# Reviewing a minibinder against cytidylate kinase

A tryptophan on a helix, with lysine and glutamate neighbours, was the most distinctive residue of this site on cytidylate kinase from Candidatus Hakubella thermalkaliphila. All structures and binding outcomes here were computed, not measured.

Target sequence: MAVVTISRQKGSGGRILAHKLAKKLGYRCVGKDELLELSKKYGLLPKEFEAADERDPGFFVDDVEERYFIAMNKIIWKLAEEGDVVIIGRAGAAILQHFPHSYHIRVIAPVEDRIKRVSEKYNLSYQQATKEVERSDKNRAGYHRRIYKVEIDNPQLYDLVLNTPKLDIERTCDFLADSIKKSHARSQL

Starting binder: MKRRQRKALRIFKAIVGDSPNVEAKLSKKGNLAVRYNGRWYVFPDDDKATTSFQFVFGILRFLRS

The two are predicted to dock like this:
């Protein structure tokens, strides 16, 4: 029983990697939609979730943001306790840093590769895609810095950092799934 | 002022919930005190902490390490 966290840059292929890895492990994959639904149990309206999710709260955390961050911490910790889960984003590596049988992966790519992927995926101009990538990077960095006092790009926060443009994602996920299964089996002694 | 520490206590309790191994309160001096696995720890208000959340997550990270 293990928990995997995937931290990713927008346009890096990290969400795709997370879903493929979860499928190969037989684990749940928990991203935005799943977290939104779970957050309702904590009294968050969809619009309140959207207002705070993966955004930089700034220096002053308001009441909605407070409820959001409390809820996300409780949800992520509970998912880890249930196990057999891949959790996408939301500072999972910081929250679960010392959680037993946790595996923290960050997925990155060069900015030009990410802009191209975002442009193609969302049918955006190069300039629009550049703005989206920059906004996402800034928001996710602020999300980590302001609440968890960690830098999202600090490699020591993760067990593995994957730079995707030269990777065969399918074969990489095969390797990761096998490695996680073998590591977990050995630690059961 | 103890407002920051009362906020930190509320956030801490909200995150950890009802756990038999964890108890939290404010000390007489207004510092956050946490009983974790039978041992009490006192966490002074660190002026270098910029928000109540950062303070709480620093405590959680310490206790869970």
């Amino acid at each position: 029983m293990a928990v995997v966290t995937i931290s990713r840059q927008k346009g890096s292929g990290g969400r795709i990697l997370a879903h493929k890895l979860a499928k190969k492990l037989g684990y749940r994959c928990v991203g935005k939609d799943e977290l939104l639904e779970l957050s309702k149990k904590y009294g968050l309206l969809p619009k309140e979730f959207e207002a705070a999710d993966e955004r930089d709260p700034g220096f002053f955390v308001d009441d909605v943001e407070e409820r959001y961050f409390i809820a996300m911490n409780k949800i992520i910790w509970k998912l880890a306790e249930e196990g057999d889960v891949v959790i996408i984003g939301r500072a999972g590596a910081a929250i679960l840093q010392h959680f037993p049988h946790s595996y923290h992966i960050r997925v990155i790519a060069p900015v030009e590769d990410r802009i191209k992927r975002v442009s193609e995926k969302y049918n955006l101009s190069y300039q629009q895609a550049t703005k989206e990538v920059e906004r996402s990077d800034k928001n996710r960095a602020g999300y980590h810095r302001r609440i968890y006092k960690v830098e999202i790009d600090n490699p020591q926060l993760y067990d593995l950092v994957l730079n995707t443009p030269k990777l065969d994602i399918e074969r990489t996920c095969d390797f990761l799934a096998d490695s996680i299964k073998k590591s977990h089996a050995r630690s059961q002694l | 002022m103890k407002r920051r520490q009362r906020k930190a206590l509320r956030i801490f309790k909200a995150i950890v919930g009802d756990s038999p191994n964890v108890e939290a309160k404010l000390s007489k001096k207004g510092n956050l005190a946490v009983r974790y696995n039978g041992r009490w720890y006192v966490f002074p208000d660190d002026d270098k902490a910029t928000t109540s959340f950062q303070f709480v997550f620093g405590i959680l990270r310490f206790l869970r390490s």

The 65-residue binder met the target mainly through two helices. Each design made one change to the parent sequence, meaning the best sequence up to that point.

## 1. F57H

According to the structural model, F57H increased binding. Phe57, on the binder's second helix, had rested against the target's Asn73, Ile147 and Tyr148; histidine kept Tyr148 and exchanged the others for Ala94. The binder's Ile11 and Ile15 also reached the target's Phe69, although some contacts elsewhere lapsed. The smaller, more polar ring may have let the helices seat better. This design became the parent sequence.

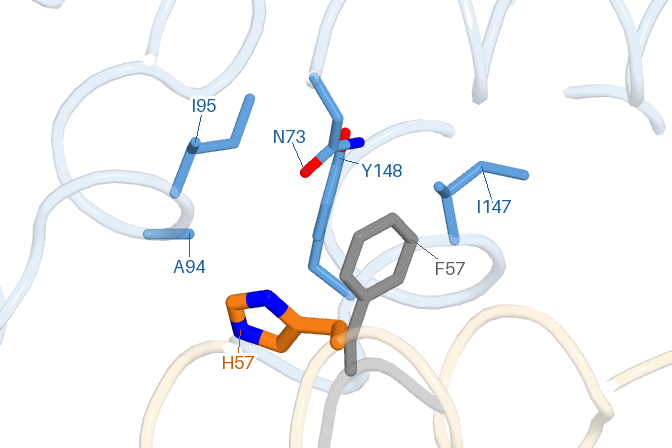
F57H, with the old side chain in gray, the new in orange, and target residues including Asn73, Ala94 and Tyr148 in blue. Throughout, dashed lines are the polar contacts of just the one model drawn; the discussion ignores those that don't recur across predictions.

## 2. A49Y

A49Y, when placed in the parent sequence, left predicted binding about where it was. Neither alanine nor tyrosine in this binder loop made lasting contact with the target, so the added ring apparently had nothing to grip. The change was not kept.

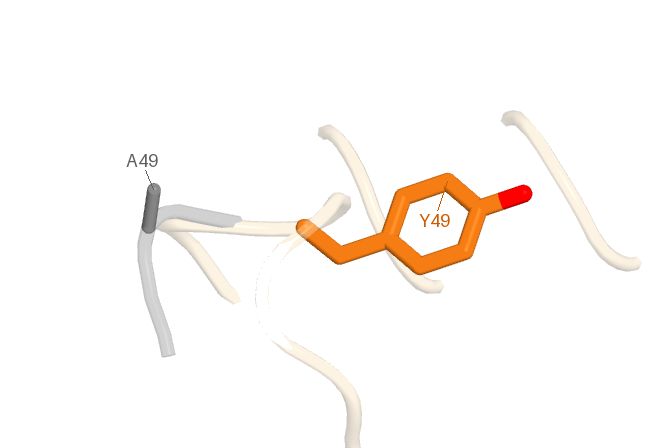
A49Y, with the old binder overlaid on the new pose and no target residue close enough to draw.

## 3. R64L

Here is what R64L did: it lowered predicted affinity. Leucine, near the end of the binder's second helix, leaned on the target's Trp77 as arginine had. Elsewhere, the target's Lys149 traded a salt bridge with the binder's Asp47 for a backbone hydrogen bond from Lys48. Losing that charge pair may have mattered, but the local contacts offered no explanation. Arg64 stayed.

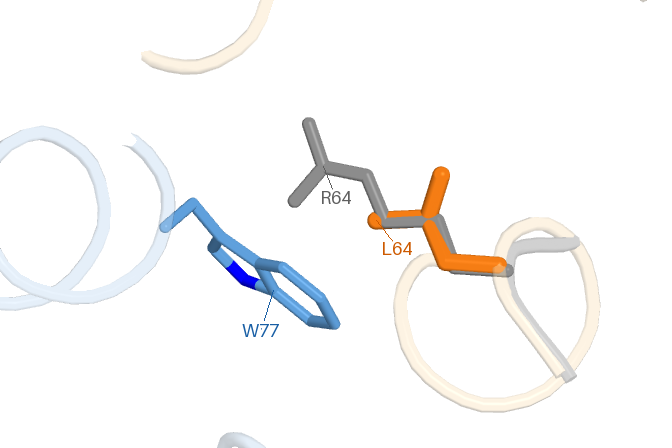
R64L beside the target's Trp77.

## 4. S19R

According to the model, S19R greatly increased binding. Serine, in the loop after the binder's first helix, had no stable contact. Arginine lay against the target's Trp77 and formed a salt bridge with Glu81, a plausible fit for a long chain ending in a positive charge. The binder's Leu60 also gained packing against the target's Asn73, and Arg64 gained hydrogen bonds to it. This design became the parent sequence.

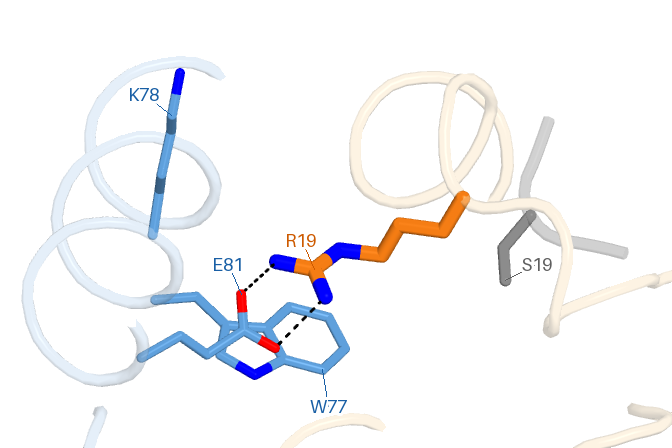
S19R with the target's Trp77, Lys78 and Glu81.

## 5. R64L

R64L, when placed in the new parent sequence, left predicted binding essentially unchanged. The binder's Arg64 now had hydrogen bonds to lose, with the target's Asn73 and the Ile95 backbone. Leucine gave these up but packed against the target's Trp77 and Phe99, where its sizeable aliphatic chain may have compensated. The same change thus fared differently with a different parent. It was not adopted.

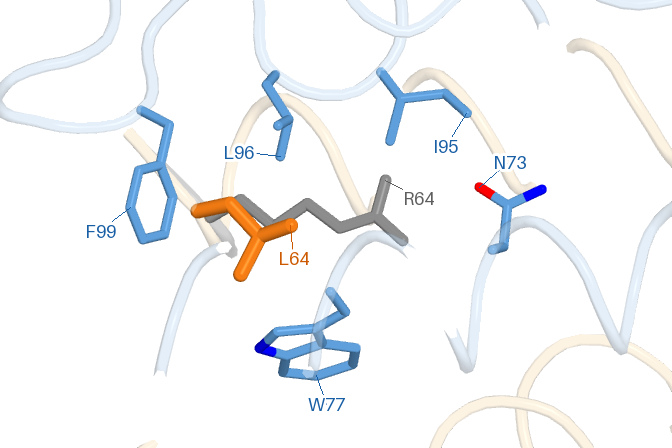
R64L among the target's Asn73, Trp77, Ile95 and Phe99.

## 6. A14G

The effect of A14G was to lower predicted affinity. Ala14, on the binder's first helix, had sat against the target's Ile70, whereas glycine only grazed Ile70 and Lys74. Removing the methyl group probably cost both packing and helix stability. The binder kept Ala14.

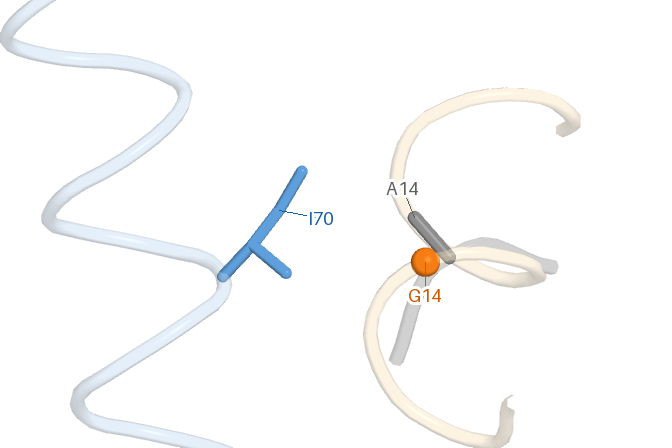
A14G next to the target's Ile70.

## 7. R61Q

In the structural model, R61Q decreased binding. Arg61, on the binder's second helix, had hydrogen-bonded to the target's Gln97 and lain along Gln97 and His98. Glutamine bonded to the target's Ile95 backbone instead, and seemed too short to cover the same loop. The change was dropped.

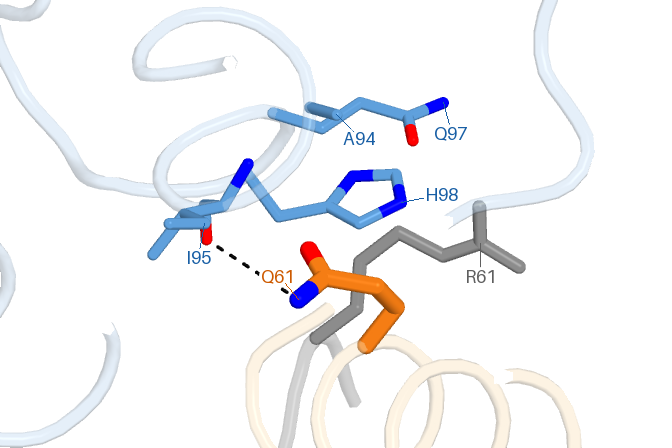
R61Q with the target's Ile95, Gln97 and His98.

## 8. R39K

Placed in the parent sequence, R39K made no real difference to predicted binding. Neither residue engaged the target from this position on the binder's third strand, and the positive charge was preserved. The parent sequence stood.

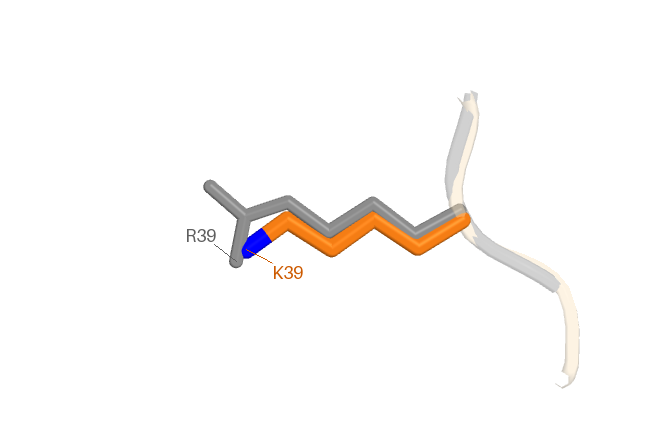
R39K, with no target residue near enough to be drawn.

## 9. F53E

Here is what F53E did: it sharply lowered predicted affinity. Phe53, on the binder's second helix, had nestled among the target's Val61, Glu65, Glu66, Phe69 and Ile147. Glutamate retained only the Phe69 packing and brought its negative charge close to Glu65 and Glu66. Lost hydrophobic burial and charge repulsion probably both contributed. Phe53 was retained.

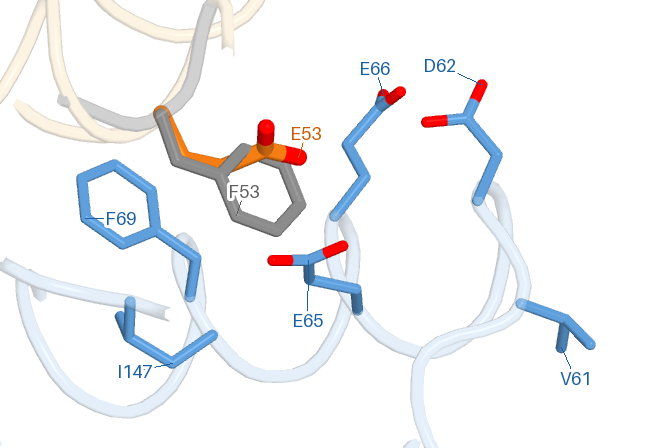
F53E among the target's Val61, Glu65, Glu66, Phe69 and Ile147.

## 10. R64E

According to the model, R64E decreased binding. Glutamate exchanged arginine's hydrogen bonds to the target's Asn73 and Ile95 for bonds to Trp77 and the backbone of His98 and Phe99, and also touched Leu96. Meanwhile, the binder's Arg19 came off Trp77. The new contacts apparently did not repay that disruption and the burial of a carboxylate. The change was discarded.

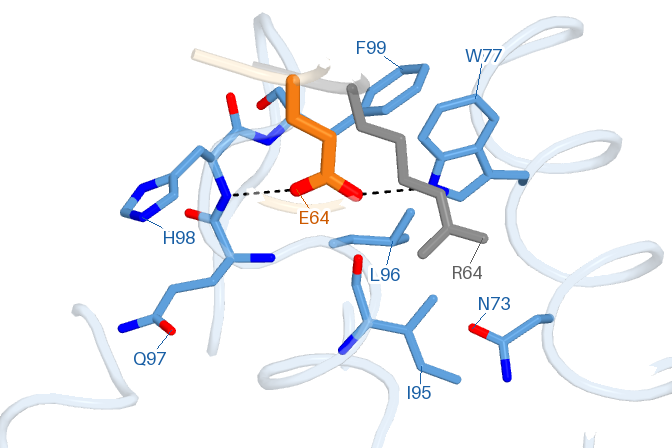
R64E with the target's Asn73, Trp77, His98 and Phe99.

## 11. I15A

I15A, introduced into the parent sequence, shifted predicted binding unfavorably. From the binder's first helix, Ile15 had spanned the target's Phe69, Ile70, Asn73, Lys74 and Trp77. Alanine scarcely reached that surface, and the binder's Leu60 lost Trp77, suggesting that the larger side chain supported the surrounding packing. Ile15 stayed.

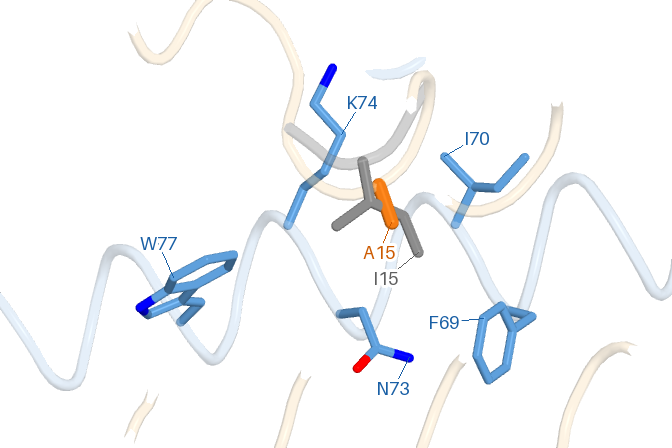
I15A facing the target's Phe69, Ile70, Asn73, Lys74 and Trp77.

## 12. R64S

What R64S did was lower predicted affinity steeply. Serine touched the target's Trp77 and Phe99 but lost arginine's hydrogen bonds, while the binder's Arg19 left Trp77 and its Asp47 parted from the target's Lys149. Leucine had touched the same rings without penalty, so serine probably offered too little nonpolar bulk. It was not carried forward.

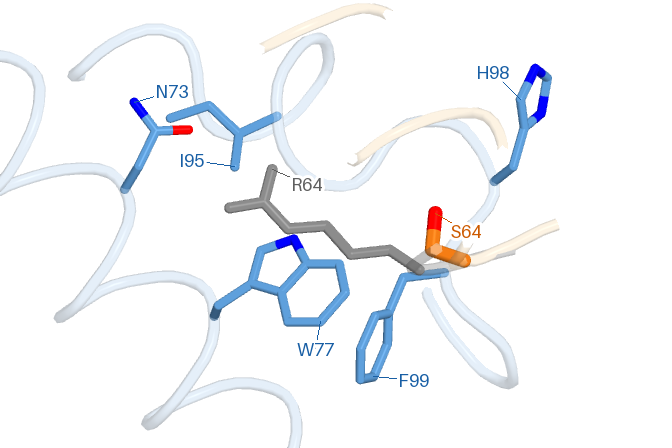
R64S near the target's Asn73, Trp77 and Phe99.

## 13. R10Y

According to the structural model, R10Y greatly decreased binding. Arg10, on the binder's first helix, had formed a salt bridge with the target's Glu66; tyrosine merely brushed Glu66 and Ile70. The binder's Lys7 took over the bridge, but its Ile11 and Ile15 lost the target's Phe69. The charge pair may have positioned the helix best from position 10, where arginine remained.

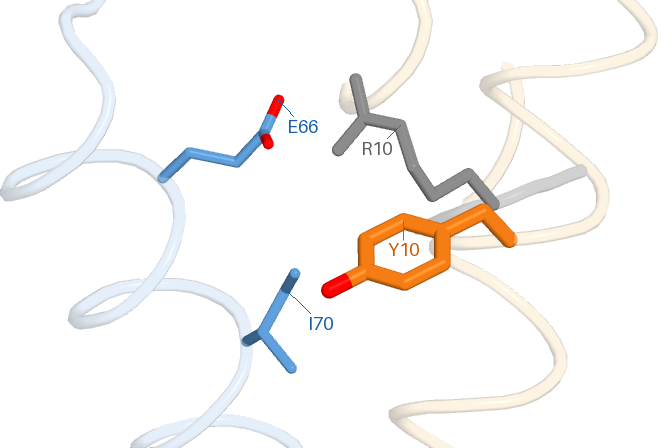
R10Y beside the target's Glu66 and Ile70.

## 14. R64Y

R64Y, when placed in the parent sequence, shifted predicted binding strongly for the worse. Tyrosine stayed against the target's Trp77 but neither kept arginine's hydrogen bonds nor reached Phe99, and the binder's Leu60 slipped off the target's Asn73. A rigid ring seemed to fit less well here than an aliphatic chain. The parent sequence kept Arg64.

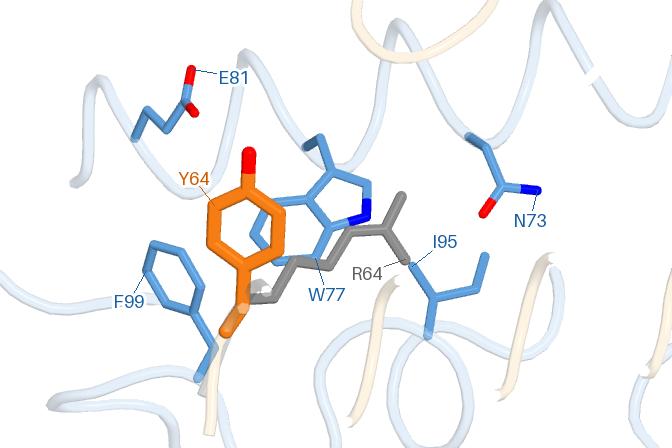
R64Y with the target's Asn73, Trp77, Ile95 and Phe99.

## 15. H57F

Here is what reverting with H57F did: it lowered predicted affinity substantially. Phenylalanine kept the target's Ala94 and Tyr148 and added Ile95, yet the binder's Ile11 and Ile15 lost the target's Phe69. This mirrored design 1 and supported the inference that histidine let the first helix settle more closely. His57 was retained.

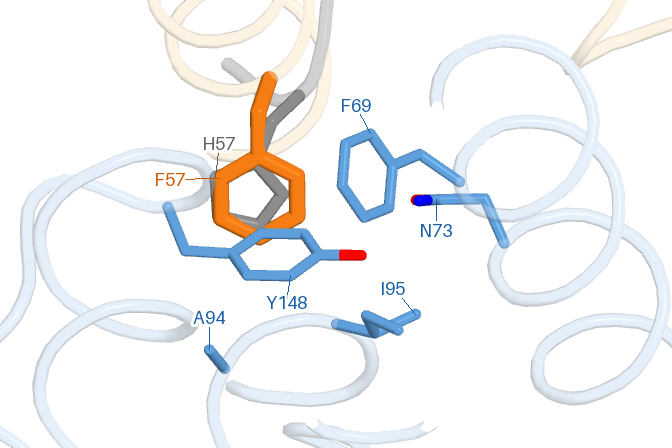
H57F among the target's Phe69, Ala94, Ile95 and Tyr148.

## 16. V16F

In the model, V16F decreased binding by a wide margin. Both side chains touched the target's Trp77 from the binder's first helix, but with phenylalanine the binder's Arg19 lost that ring and its Leu60 lost the target's Asn73. The extra bulk probably crowded these neighbours. The change was set aside.

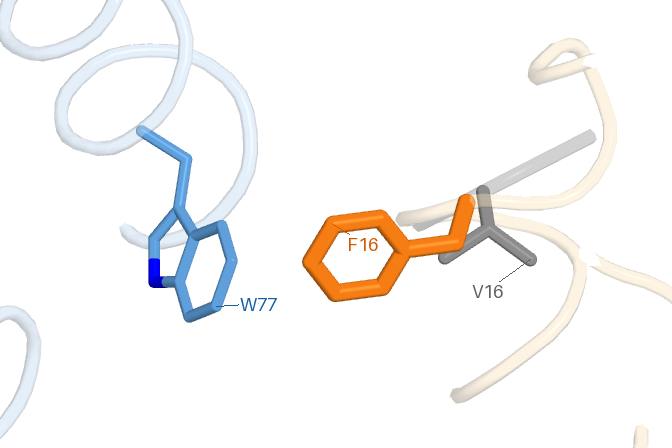
V16F against the target's Trp77.

## 17. D18R

Placed in the parent sequence, D18R shifted predicted binding sharply downward. Asp18, in a binder loop, had only skimmed the target's Lys74; arginine made no persistent contact, and the binder's Leu60 lost the target's Asn73. These contacts hardly explained so large a drop, though a positive charge near Lys74 may have been unfavorable. Asp18 stayed.

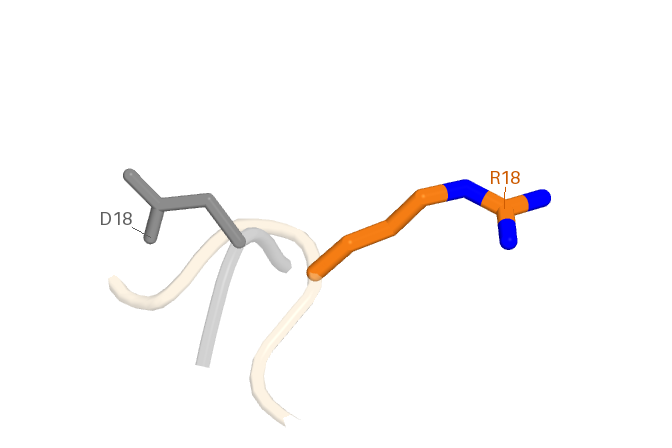
D18R, with the old binder overlaid on the new pose and no target residue within drawing range.

## 18. L60Q

The effect of L60Q was a large fall in predicted affinity. Leu60, on the binder's second helix, had packed against the target's Asn73 and Trp77. With glutamine, the binder could not be placed reliably, so its contacts were unknown. A polar amide may have been poorly tolerated in this packed spot. The change was not kept.

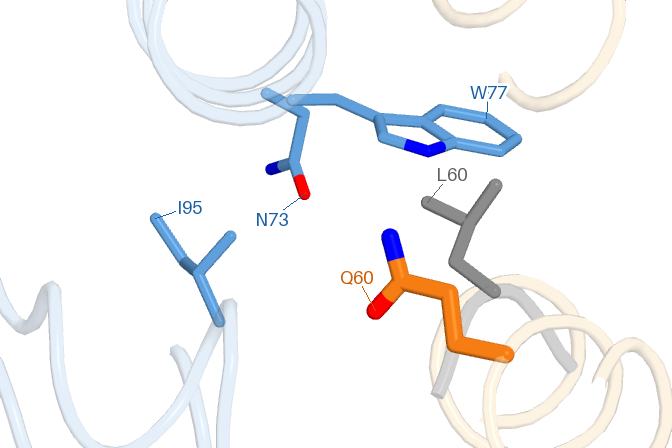
L60Q, overlaid on the earlier design's pose, with the target's Asn73, Trp77 and Ile95.

## The best design and what the target favored

Design 4, carrying F57H and S19R, was the best overall. Its predicted binding was far better than the starting binder's, and its interface was modelled with confidence.

Final binder: MKRRQRKALRIFKAIVGDRPNVEAKLSKKGNLAVRYNGRWYVFPDDDKATTSFQFVHGILRFLRS

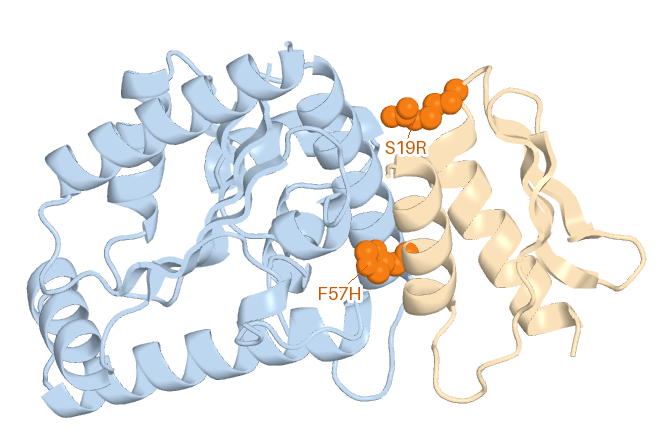
The final complex, with the target in pale blue, the binder in pale orange and the changed side chains as orange spheres.

The predictions favored a nonpolar centre on the binder: Phe53 against the target's Phe69 and Ile147, Ala14 on Ile70, and Ile15 and Leu60 beside Asn73 and Trp77. They preferred histidine to phenylalanine at binder position 57, by the target's Tyr148.

Around that centre, they favored binder arginines at position 10 for the target's Glu66, at 19 for Trp77 and Glu81, and at 61 for Gln97 and His98. Binder position 64 did best with arginine, tolerating leucine only once Arg19 was present. The changes at 39 and 49 mattered little.

The predictions argued against trimming the binder's Ala14 or Ile15, making Leu60 polar, or placing an acid near the target's Glu65 and Glu66. They also disfavored arginine at binder position 18, serine or glutamate at 64, and aromatic rings at 16 or 64, beside the target's Trp77.